Client: My target is a fimbrial operon regulator from Xenorhabdus: MNKNLSIAIGNRIRMRRRVLKLSMLSLSKSIGVSQPQLLRCEKGVRQISAAQLFRIAIVLDTPLEWFFTDCFLYFGDVAIPKKTIKNECMH

My starting antibody Fv is: VH: QVQLVQSGAEVKKPGSSVKVSCKASGGSLIYNTISWVRQAPGQGLEWMGGIRRLLDITNYAQKFQGRVTITADESTSTAYMELSSLRSEDTAVYYCARKNPGSGALAFWGQGTLVTVSS VL: DIQMTQSPSSLSASVGDRVTITCRASQSIDFFLNWYQQKPGKAPKLLIYAASYLASGVPSRFSGSGSGTDFTLTISSLQPEDFATYYCQQYRLTISTFGQGTKVEIK

This is the structural model for those sequences.
């Protein structure tokens, strides 16, 4: 269960980073982790902390809930509505 | 409370340049999250460019590449947009807008700066 | 660049009507889409972010839906203060783009 969630989240981090044409070096520097640590997070081998994911969301200009999009595939009949996953933007 | 205050209206001749300022108040470090959007009279919104805060990257729309320069002064919390080689079709209201972190949405807007280009 | 096409370009409606505005992207933008309202002489105001999330202080009669290439902004019961021009904006890529706008006028 947790391993599958880490893979889903990690894949979304990689997807967003690549679309924005960012290197792993650039992203890892921006969030204060080593490049090997970021690689393990993107592959789902290492769990990412809530604080690290928040920093990634900020750097990638991405709503936090987007990184969980593929996580719902493992929870079939239990859907979480988009509106209730996250509230408003920070001020 | 975040407020963005832009410099005043300007009248410019074709071929010249204009530099519009956008000062953040309320203690925000906005120079890394400012986008510039313009609107010609009776027309829609047009994204010109912006700064991606933690990456030290500035991106420009293709249409403005080579004519627009977006900069920021950290010490004064002020962003600048400079548009060169002005033409009459550059007559527009120029807005600065700040992204909400993480959402990518332009939640805070300056009051706009009218730039009129006339011969 | 990703082109954003809004429909209709303008519409007339009465207070209380349900109003629907669509926005189509030239390629998939997932849900990286915002909606803005603009009144004459004013700066745009954020209504919806990430396709469907209501911005702070926006009335619940506004809602957004869609993902991929087709998006909809709905006003469930039009109010007098809702006469304005509405814009969608994509931010999936490094270069952002706006739709051309939809003007909502009172009938």
């Amino acid at each position: 269960m947790n391993k599958n969630l880490s893979i889903a989240i990690g894949n979304r981090i990689r997807m967003r980073r690549r679309v924005l044409k960012l290197s792993m070096l650039s992203l890892s520097k921006s969030i204060g982790v080593s490049q090997p640590q970021l690689l393990r997070c993107e592959k789902g081998v290492r769990q990412i902390s809530a604080a690290q994911l928040f920093r990634i969301a900020i750097v990638l200009d991405t709503p936090l809930e987007w990184f969980f999009t593929d996580c719902f595939l493992y929870f079939g009949d239990v859907a979480i509505p988009k509106k209730t996953i996250k509230n408003e933007c920070m001020h | 409370q975040v407020q963005l205050v832009q410099s005043g209206a300007e009248v410019k001749k074709p071929g010249s340049s204009v530099k519009v300022s956008c000062k953040a108040s309320g203690g925000s470090l906005i120079y890394n999250t400012i986008s510039w959007v313009r609107q010609a009279p009776g027309q829609g919104l047009e994204w010109m460019g912006g700064i991606r805060r933690l990456l030290d990257i500035t991106n420009y729309a293709q249409k403005f590449q080579g004519r627009v320069t977006i900069t920021a002064d950290e010490s004064t919390s002020t962003a600048y947009m400079e548009l060169s080689s002005l033409r009459s079709e550059d007559t527009a209201v120029y807005y600065c807008a700040r992204k909400n972190p993480g959402s990518g949405a332009l939640a805070f807007w300056g009051q706009g700066t009218l730039v009129t280009v006339s011969s | 660049d990703i082109q954003m096409t809004q429909s209709p370009s303008s519409l007339s409606a009465s207070v209380g009507d349900r109003v629907t505005i669509t926005c189509r992207a030239s390629q998939s933008i997932d849900f990286f889409l915002n909606w803005y309202q603009q009144k004459p002489g004013k700066a745009p105001k954020l209504l919806i972010y990430a396709a469907s999330y209501l911005a702070s202080g926006v009335p619940s009669r506004f809602s957004g839906s869609g993902s991929g290439t087709d998006f909809t902004l709905t006003i469930s019961s039009l109010q007098p203060e809702d006469f304005a021009t509405y814009y969608c904006q994509q931010y999936r890529l490094t270069i952002s783009t706006f739709g051309q706008g939809t003007k909502v006028e009172i009938k």

Where do they meet?

Consultant: The structures and binding outcomes here are all computed predictions, not measurements. With each chain numbered sequentially, the heavy chain covers the target's hydrophobic Leu22, Ile58 and Val59 and pairs with its Asp61. The light chain meets target Arg12, Arg16, Leu20 and the stretch from Thr62 to Trp66.

Client: Light-chain Tyr91 rests against target Pro63, and its backbone hydrogen-bonds to target Arg16. Where does Y91I stand relative to the start?

Consultant: Level in predicted binding, so the start remains the parent sequence, our best so far. Isoleucine keeps the backbone bond and loses the Pro63 contact, which seems dispensable.

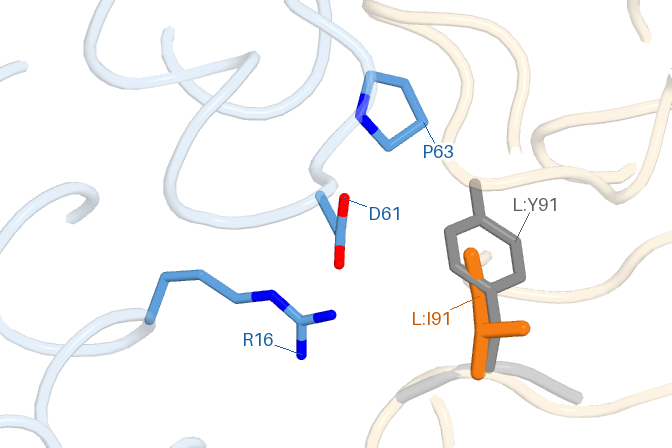
Light-chain Y91I, old side chain gray and new orange, with target Arg16, Asp61 and Pro63 in blue. The close-ups each come from a single predicted structure, whose polar contacts are dashed; the text counts only contacts that most of the models share.

Client: Light-chain Phe32 nestles among target Arg16, Thr62, Pro63 and Trp66, while light-chain framework Tyr49 has no steady partner. Should I expect light-chain F32Q/Y49N/Y91L to boost binding?

Consultant: No, expect a steep decline. The variant cannot be placed reliably on the target. Losing the Phe32 ring is a plausible cause, though not an isolated one.

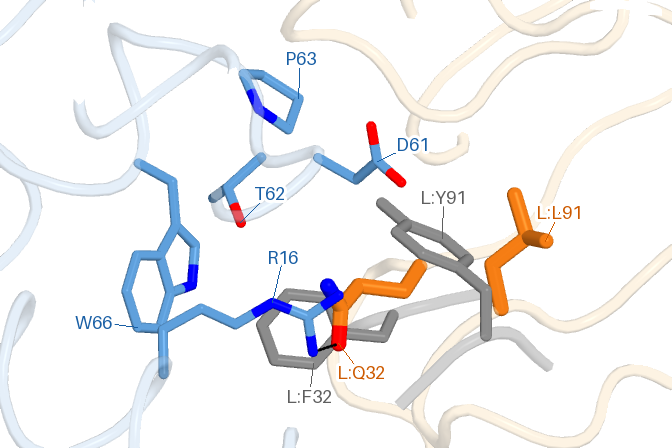
Light-chain F32Q/Y91L with target Arg16, Thr62, Pro63 and Trp66.

Client: Light-chain Ser52 grazes target Lys83. Which way does light-chain Y49Q/S52Y move binding?

Consultant: Neither way, in the predictions, so the parent sequence stays. Gln49 finds no steady partner, and Tyr52 leans on target Lys82, apparently to little benefit.

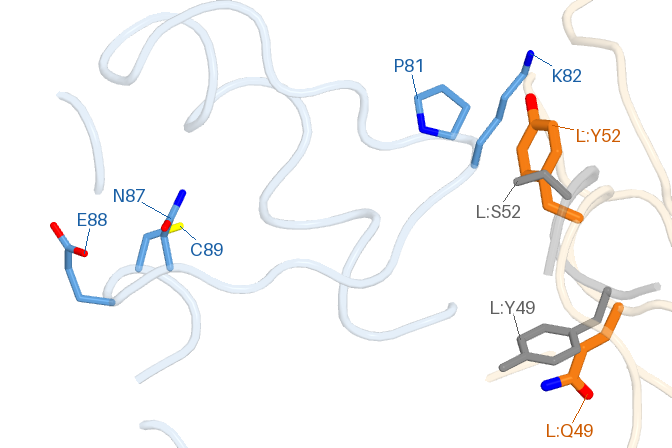
Light-chain Y49Q/S52Y with target Pro81 and Lys82.

Client: Light-chain Tyr53 lies against target Glu65 and Lys83, and light-chain Arg92 bonds through its backbone to target Arg16. Does Y53K/R92Y do anything?

Consultant: Yes, it strengthens predicted binding, and both edits are kept. Lys53 forms a salt bridge with Glu65. Tyr92 retains the backbone bond and covers target Val19, although light-chain Ala50 leaves target Pro63. Better charge matching, added hydrophobic contact or both could be responsible.

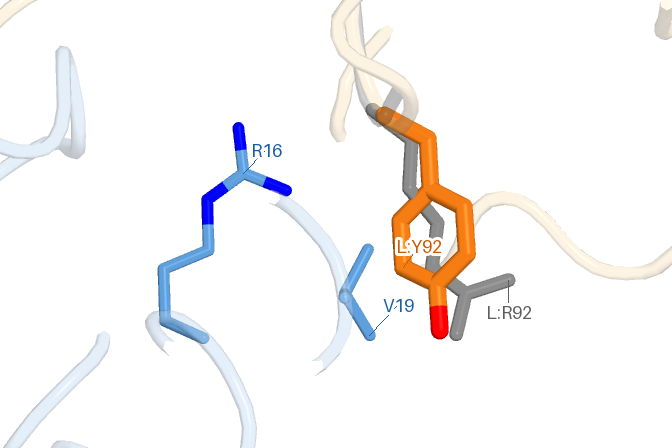
Light-chain R92Y with target Arg16 and Val19.

Client: Heavy-chain Arg52 salt-bridges target Asp61 and bonds to the target's Val59 backbone. Light-chain Phe31 touches target Pro63 and Trp66. Say whether heavy-chain R52K with light-chain F31Y raises binding.

Consultant: It does, as modelled, and both carry forward. Lys52 keeps the bridge, rests on Val59 and bonds to the target's Ile58 backbone. Tyr31 retains Trp66, and heavy-chain Gly102 gains a backbone bond with target Thr62. Lysine may fit better, but either edit could contribute.

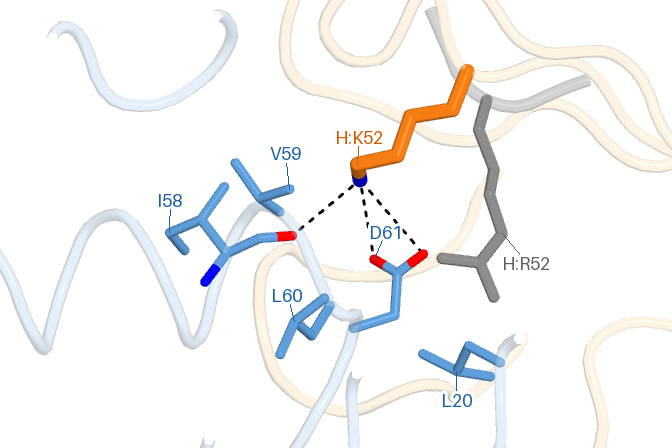
Heavy-chain R52K with target Ile58, Val59 and Asp61.

Client: Besides that Gly102 bond, light-chain Asp30 hydrogen-bonds to target Trp66. Is heavy-chain G102S with light-chain D30N harmful or helpful?

Consultant: Harmful, the predictions suggest, so neither is kept. Both hydrogen bonds give way to glancing contacts, which may outweigh closer packing of light-chain Lys53 against target Glu65.

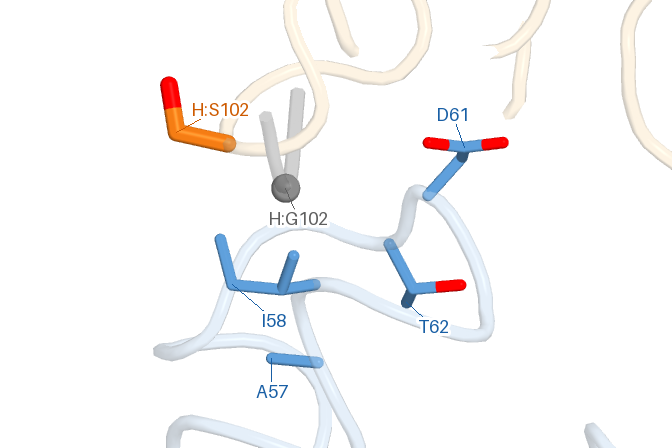
Heavy-chain G102S with target Ala57, Ile58, Asp61 and Thr62.

Client: Light-chain Tyr91 now offers just its backbone bond to target Arg16. Where does Y91T stand against the parent sequence?

Consultant: Ahead in predicted binding, and it is adopted. Threonine makes the same bond, so the contacts do not explain the gain.

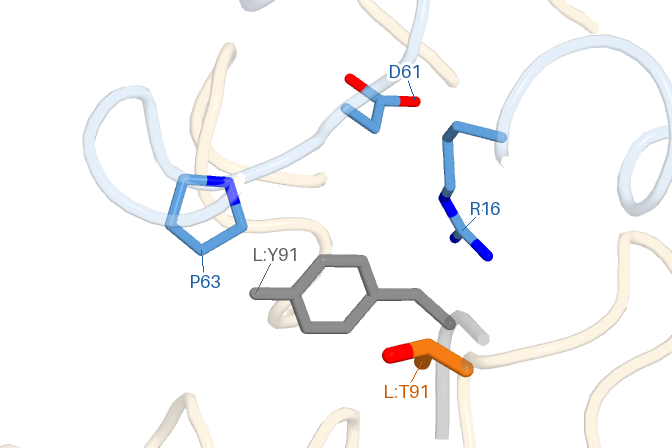
Light-chain Y91T with target Arg16, Asp61 and Pro63.

Client: Heavy-chain Thr33 hydrogen-bonds to target Asp61, and light-chain Tyr92 covers target Val19. Should I expect a boost from heavy-chain T33G with light-chain Y92D?

Consultant: No, expect a large decline; the parent sequence stands. Both contacts vanish, and a new salt bridge from Asp92 to target Arg16 apparently cannot compensate.

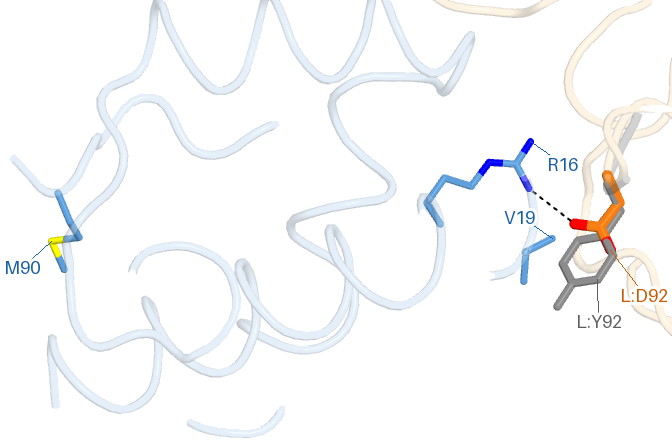
Light-chain Y92D with target Arg16 and Val19.

Client: Heavy-chain Ile57 contacts target Leu22. Light-chain Tyr31 meets target Trp66, and light-chain Leu93 skims target Val19 and Leu20. Which way does binding go with heavy-chain I57T and light-chain Y31I/L93N?

Consultant: Upward, as computed, giving a new parent sequence. Thr57 eases off Leu22, Ile31 keeps Trp66, and Asn93 remains marginal. The benefit may be indirect: heavy-chain Lys52 adds a bond to the target's Val59 backbone, while light-chain Asp30 and Lys53 settle against target Trp66 and Glu65, respectively.

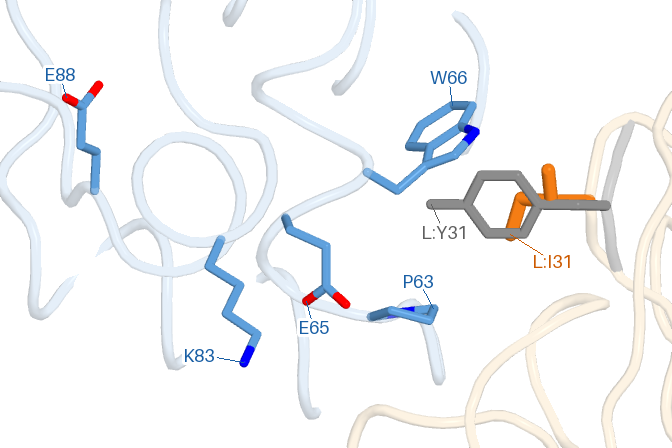
Light-chain Y31I with target Pro63, Glu65 and Trp66.

Client: Heavy-chain Leu54 brushes target Ser30 and Val59. Light-chain Phe32 presses against target Arg16, Thr62 and Trp66, and light-chain Asn93 skims target Val19 and Leu20. Does heavy-chain L54S with light-chain F32L/N93Q change anything?

Consultant: Yes, it weakens predicted binding and is dropped. Ser54 and Gln93 hardly engage. Leu32 reaches target Arg16 and Pro63 but loses Thr62 and Trp66, suggesting that leucine cannot cover the same surface as the ring.

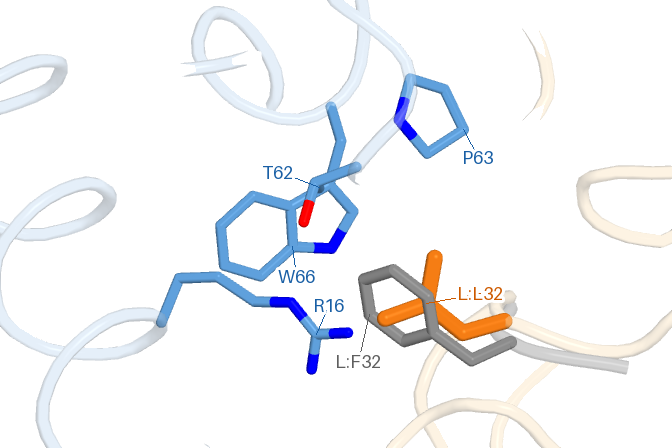
Light-chain F32L with target Arg16, Thr62, Pro63 and Trp66.

Client: Heavy-chain Ser103 grazes target Asp61, Thr62 and Pro63. Say whether heavy-chain K52Y/S103K with light-chain F32Q, which also replaces the residues gripping target Asp61 and Trp66, raises binding.

Consultant: It doesn't; predicted binding falls sharply, and nothing is kept. Tyr52 lacks the Asp61 salt bridge, Gln32 holds only target Arg16, and Lys103 stays peripheral. Heavy-chain Thr33 and light-chain Asp30 also lose their hydrogen bonds, so both chains probably suffer.

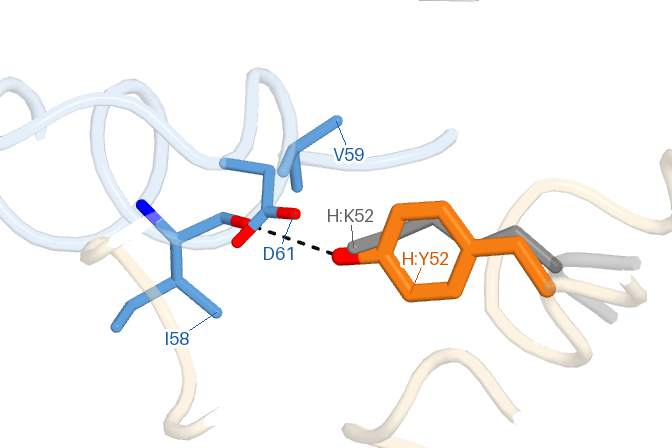
Heavy-chain K52Y with target Ile58, Val59 and Asp61.

Client: Heavy-chain Gly102 now lightly touches target Ala57, Ile58 and Asp61 through Leu64. Light-chain Ile31 rests on target Trp66. Is heavy-chain G102D with light-chain I31R harmful or helpful?

Consultant: Apparently harmful to modelled binding, so it is set aside. Asp102 merely brushes target Pro63. Arg31 trades Trp66 for a hydrogen bond to target Thr69 and approaches target Arg12, where like charges may repel.

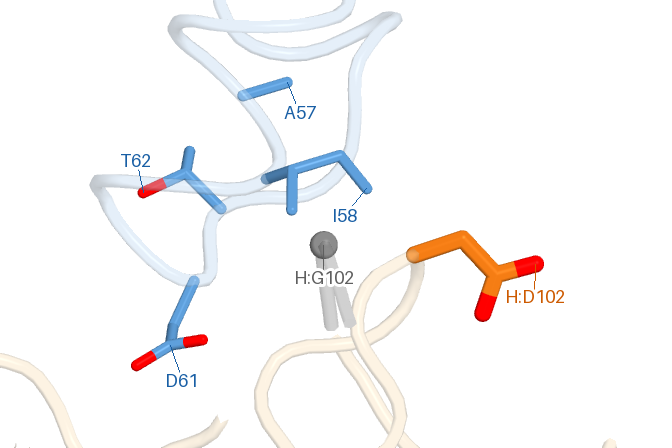
Heavy-chain G102D with target Ala57, Ile58, Asp61 and Thr62.

Client: With heavy-chain Gly102 still skimming that stretch, and light-chain Phe32 and Thr91 engaging target Arg16, where does heavy-chain G102P with light-chain F32I/T91I stand?

Consultant: Far behind in predicted binding, so the parent sequence remains. Pro102 gains contact with target Ala57 and a backbone bond with target Thr62, but Ile32 retains only Arg16. Ile91 keeps its backbone bond. Losing the ring and giving up threonine may both matter.

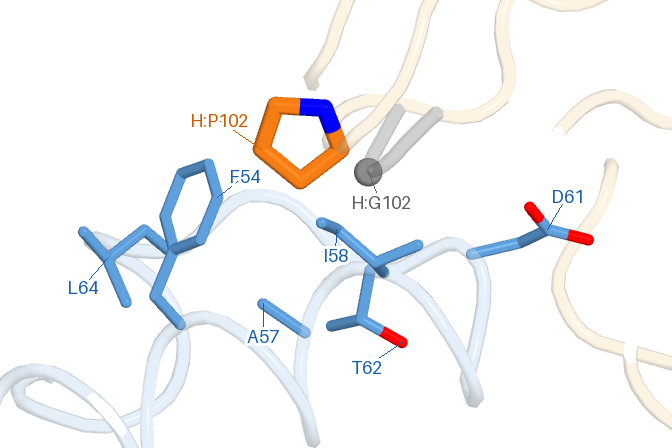
Heavy-chain G102P with target Ala57, Ile58 and Thr62.

Client: Light-chain Tyr92 still engages target Arg16 and Val19. Should I expect a boost from light-chain Y92F with heavy-chain G102S, at that lightly touching glycine?

Consultant: No, expect no real change, and neither is adopted. Phe92 preserves both contacts, so the hydroxyl looks unnecessary. Ser102 grazes target Thr62 and Pro63 and seems tolerated, which casts suspicion on light-chain D30N earlier, though the parent sequence differs.

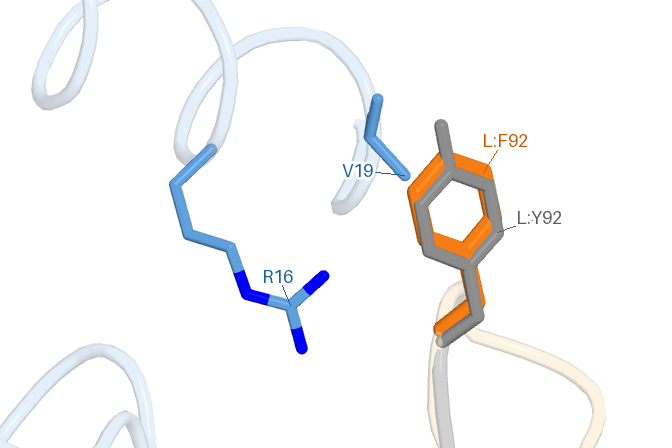
Light-chain Y92F with target Arg16 and Val19.

Client: Heavy-chain Thr33 bonds to target Asp61, heavy-chain Ser103 grazes it, and light-chain Phe32 spans target Arg16, Thr62 and Trp66. Which way does heavy-chain T33N/S103D with light-chain F32Y send binding?

Consultant: Steeply downward in the predictions, so it is discarded. Tyr32 keeps the ring's contacts and adds a hydrogen bond to Arg16. However, Asn33 loses the Asp61 bond, Asp103 brings negative charge near that acid, and heavy-chain Lys52 and Pro101 release target Ile58. The heavy-chain edits look the likelier cause.

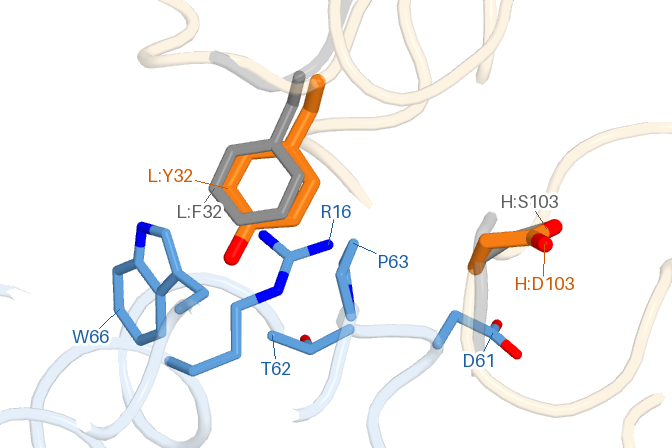
Light-chain F32Y and heavy-chain S103D with target Arg16, Asp61 and Trp66.

Client: Which design comes out best overall?

Consultant: The one carrying heavy-chain R52K/I57T and light-chain F31I/Y53K/Y91T/R92Y/L93N, predicted to bind far better than the start: VH: QVQLVQSGAEVKKPGSSVKVSCKASGGSLIYNTISWVRQAPGQGLEWMGGIKRLLDTTNYAQKFQGRVTITADESTSTAYMELSSLRSEDTAVYYCARKNPGSGALAFWGQGTLVTVSS VL: DIQMTQSPSSLSASVGDRVTITCRASQSIDIFLNWYQQKPGKAPKLLIYAASKLASGVPSRFSGSGSGTDFTLTISSLQPEDFATYYCQQTYNTISTFGQGTKVEIK

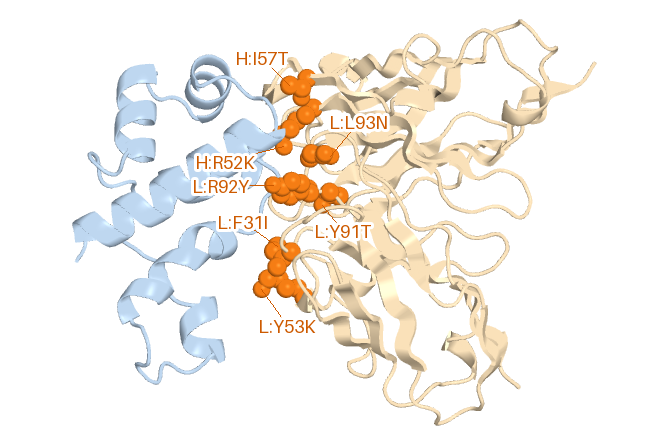
The final complex, target pale blue and binder pale orange, with side chains changed from the start as orange spheres.

Client: What does this target want from a binder?

Consultant: In the heavy chain, the predictions favor hydrogen-bond donors and positive charge around target Asp61, supplied by Thr33, Lys52 and Lys99. Nonpolar heavy-chain Leu55 and Pro101 cover target Leu22, Ile58 and Val59.

In the light chain, they favor an aromatic ring at 32 between target Arg16 and Trp66, with Asp30 and a hydrophobic residue at 31 against that tryptophan. They also favor lysine at 53 facing target Glu65, threonine at 91 and an aromatic at 92 over target Val19, with the backbones of 91 and 92 holding Arg16.

They argue against nonaromatic residues at light-chain 32, positive charge near target Arg12, and stripping target Asp61 of its partners. Only light-chain Y91T shows a predicted gain on its own, so the other preferences are inferred from contacts and combined edits.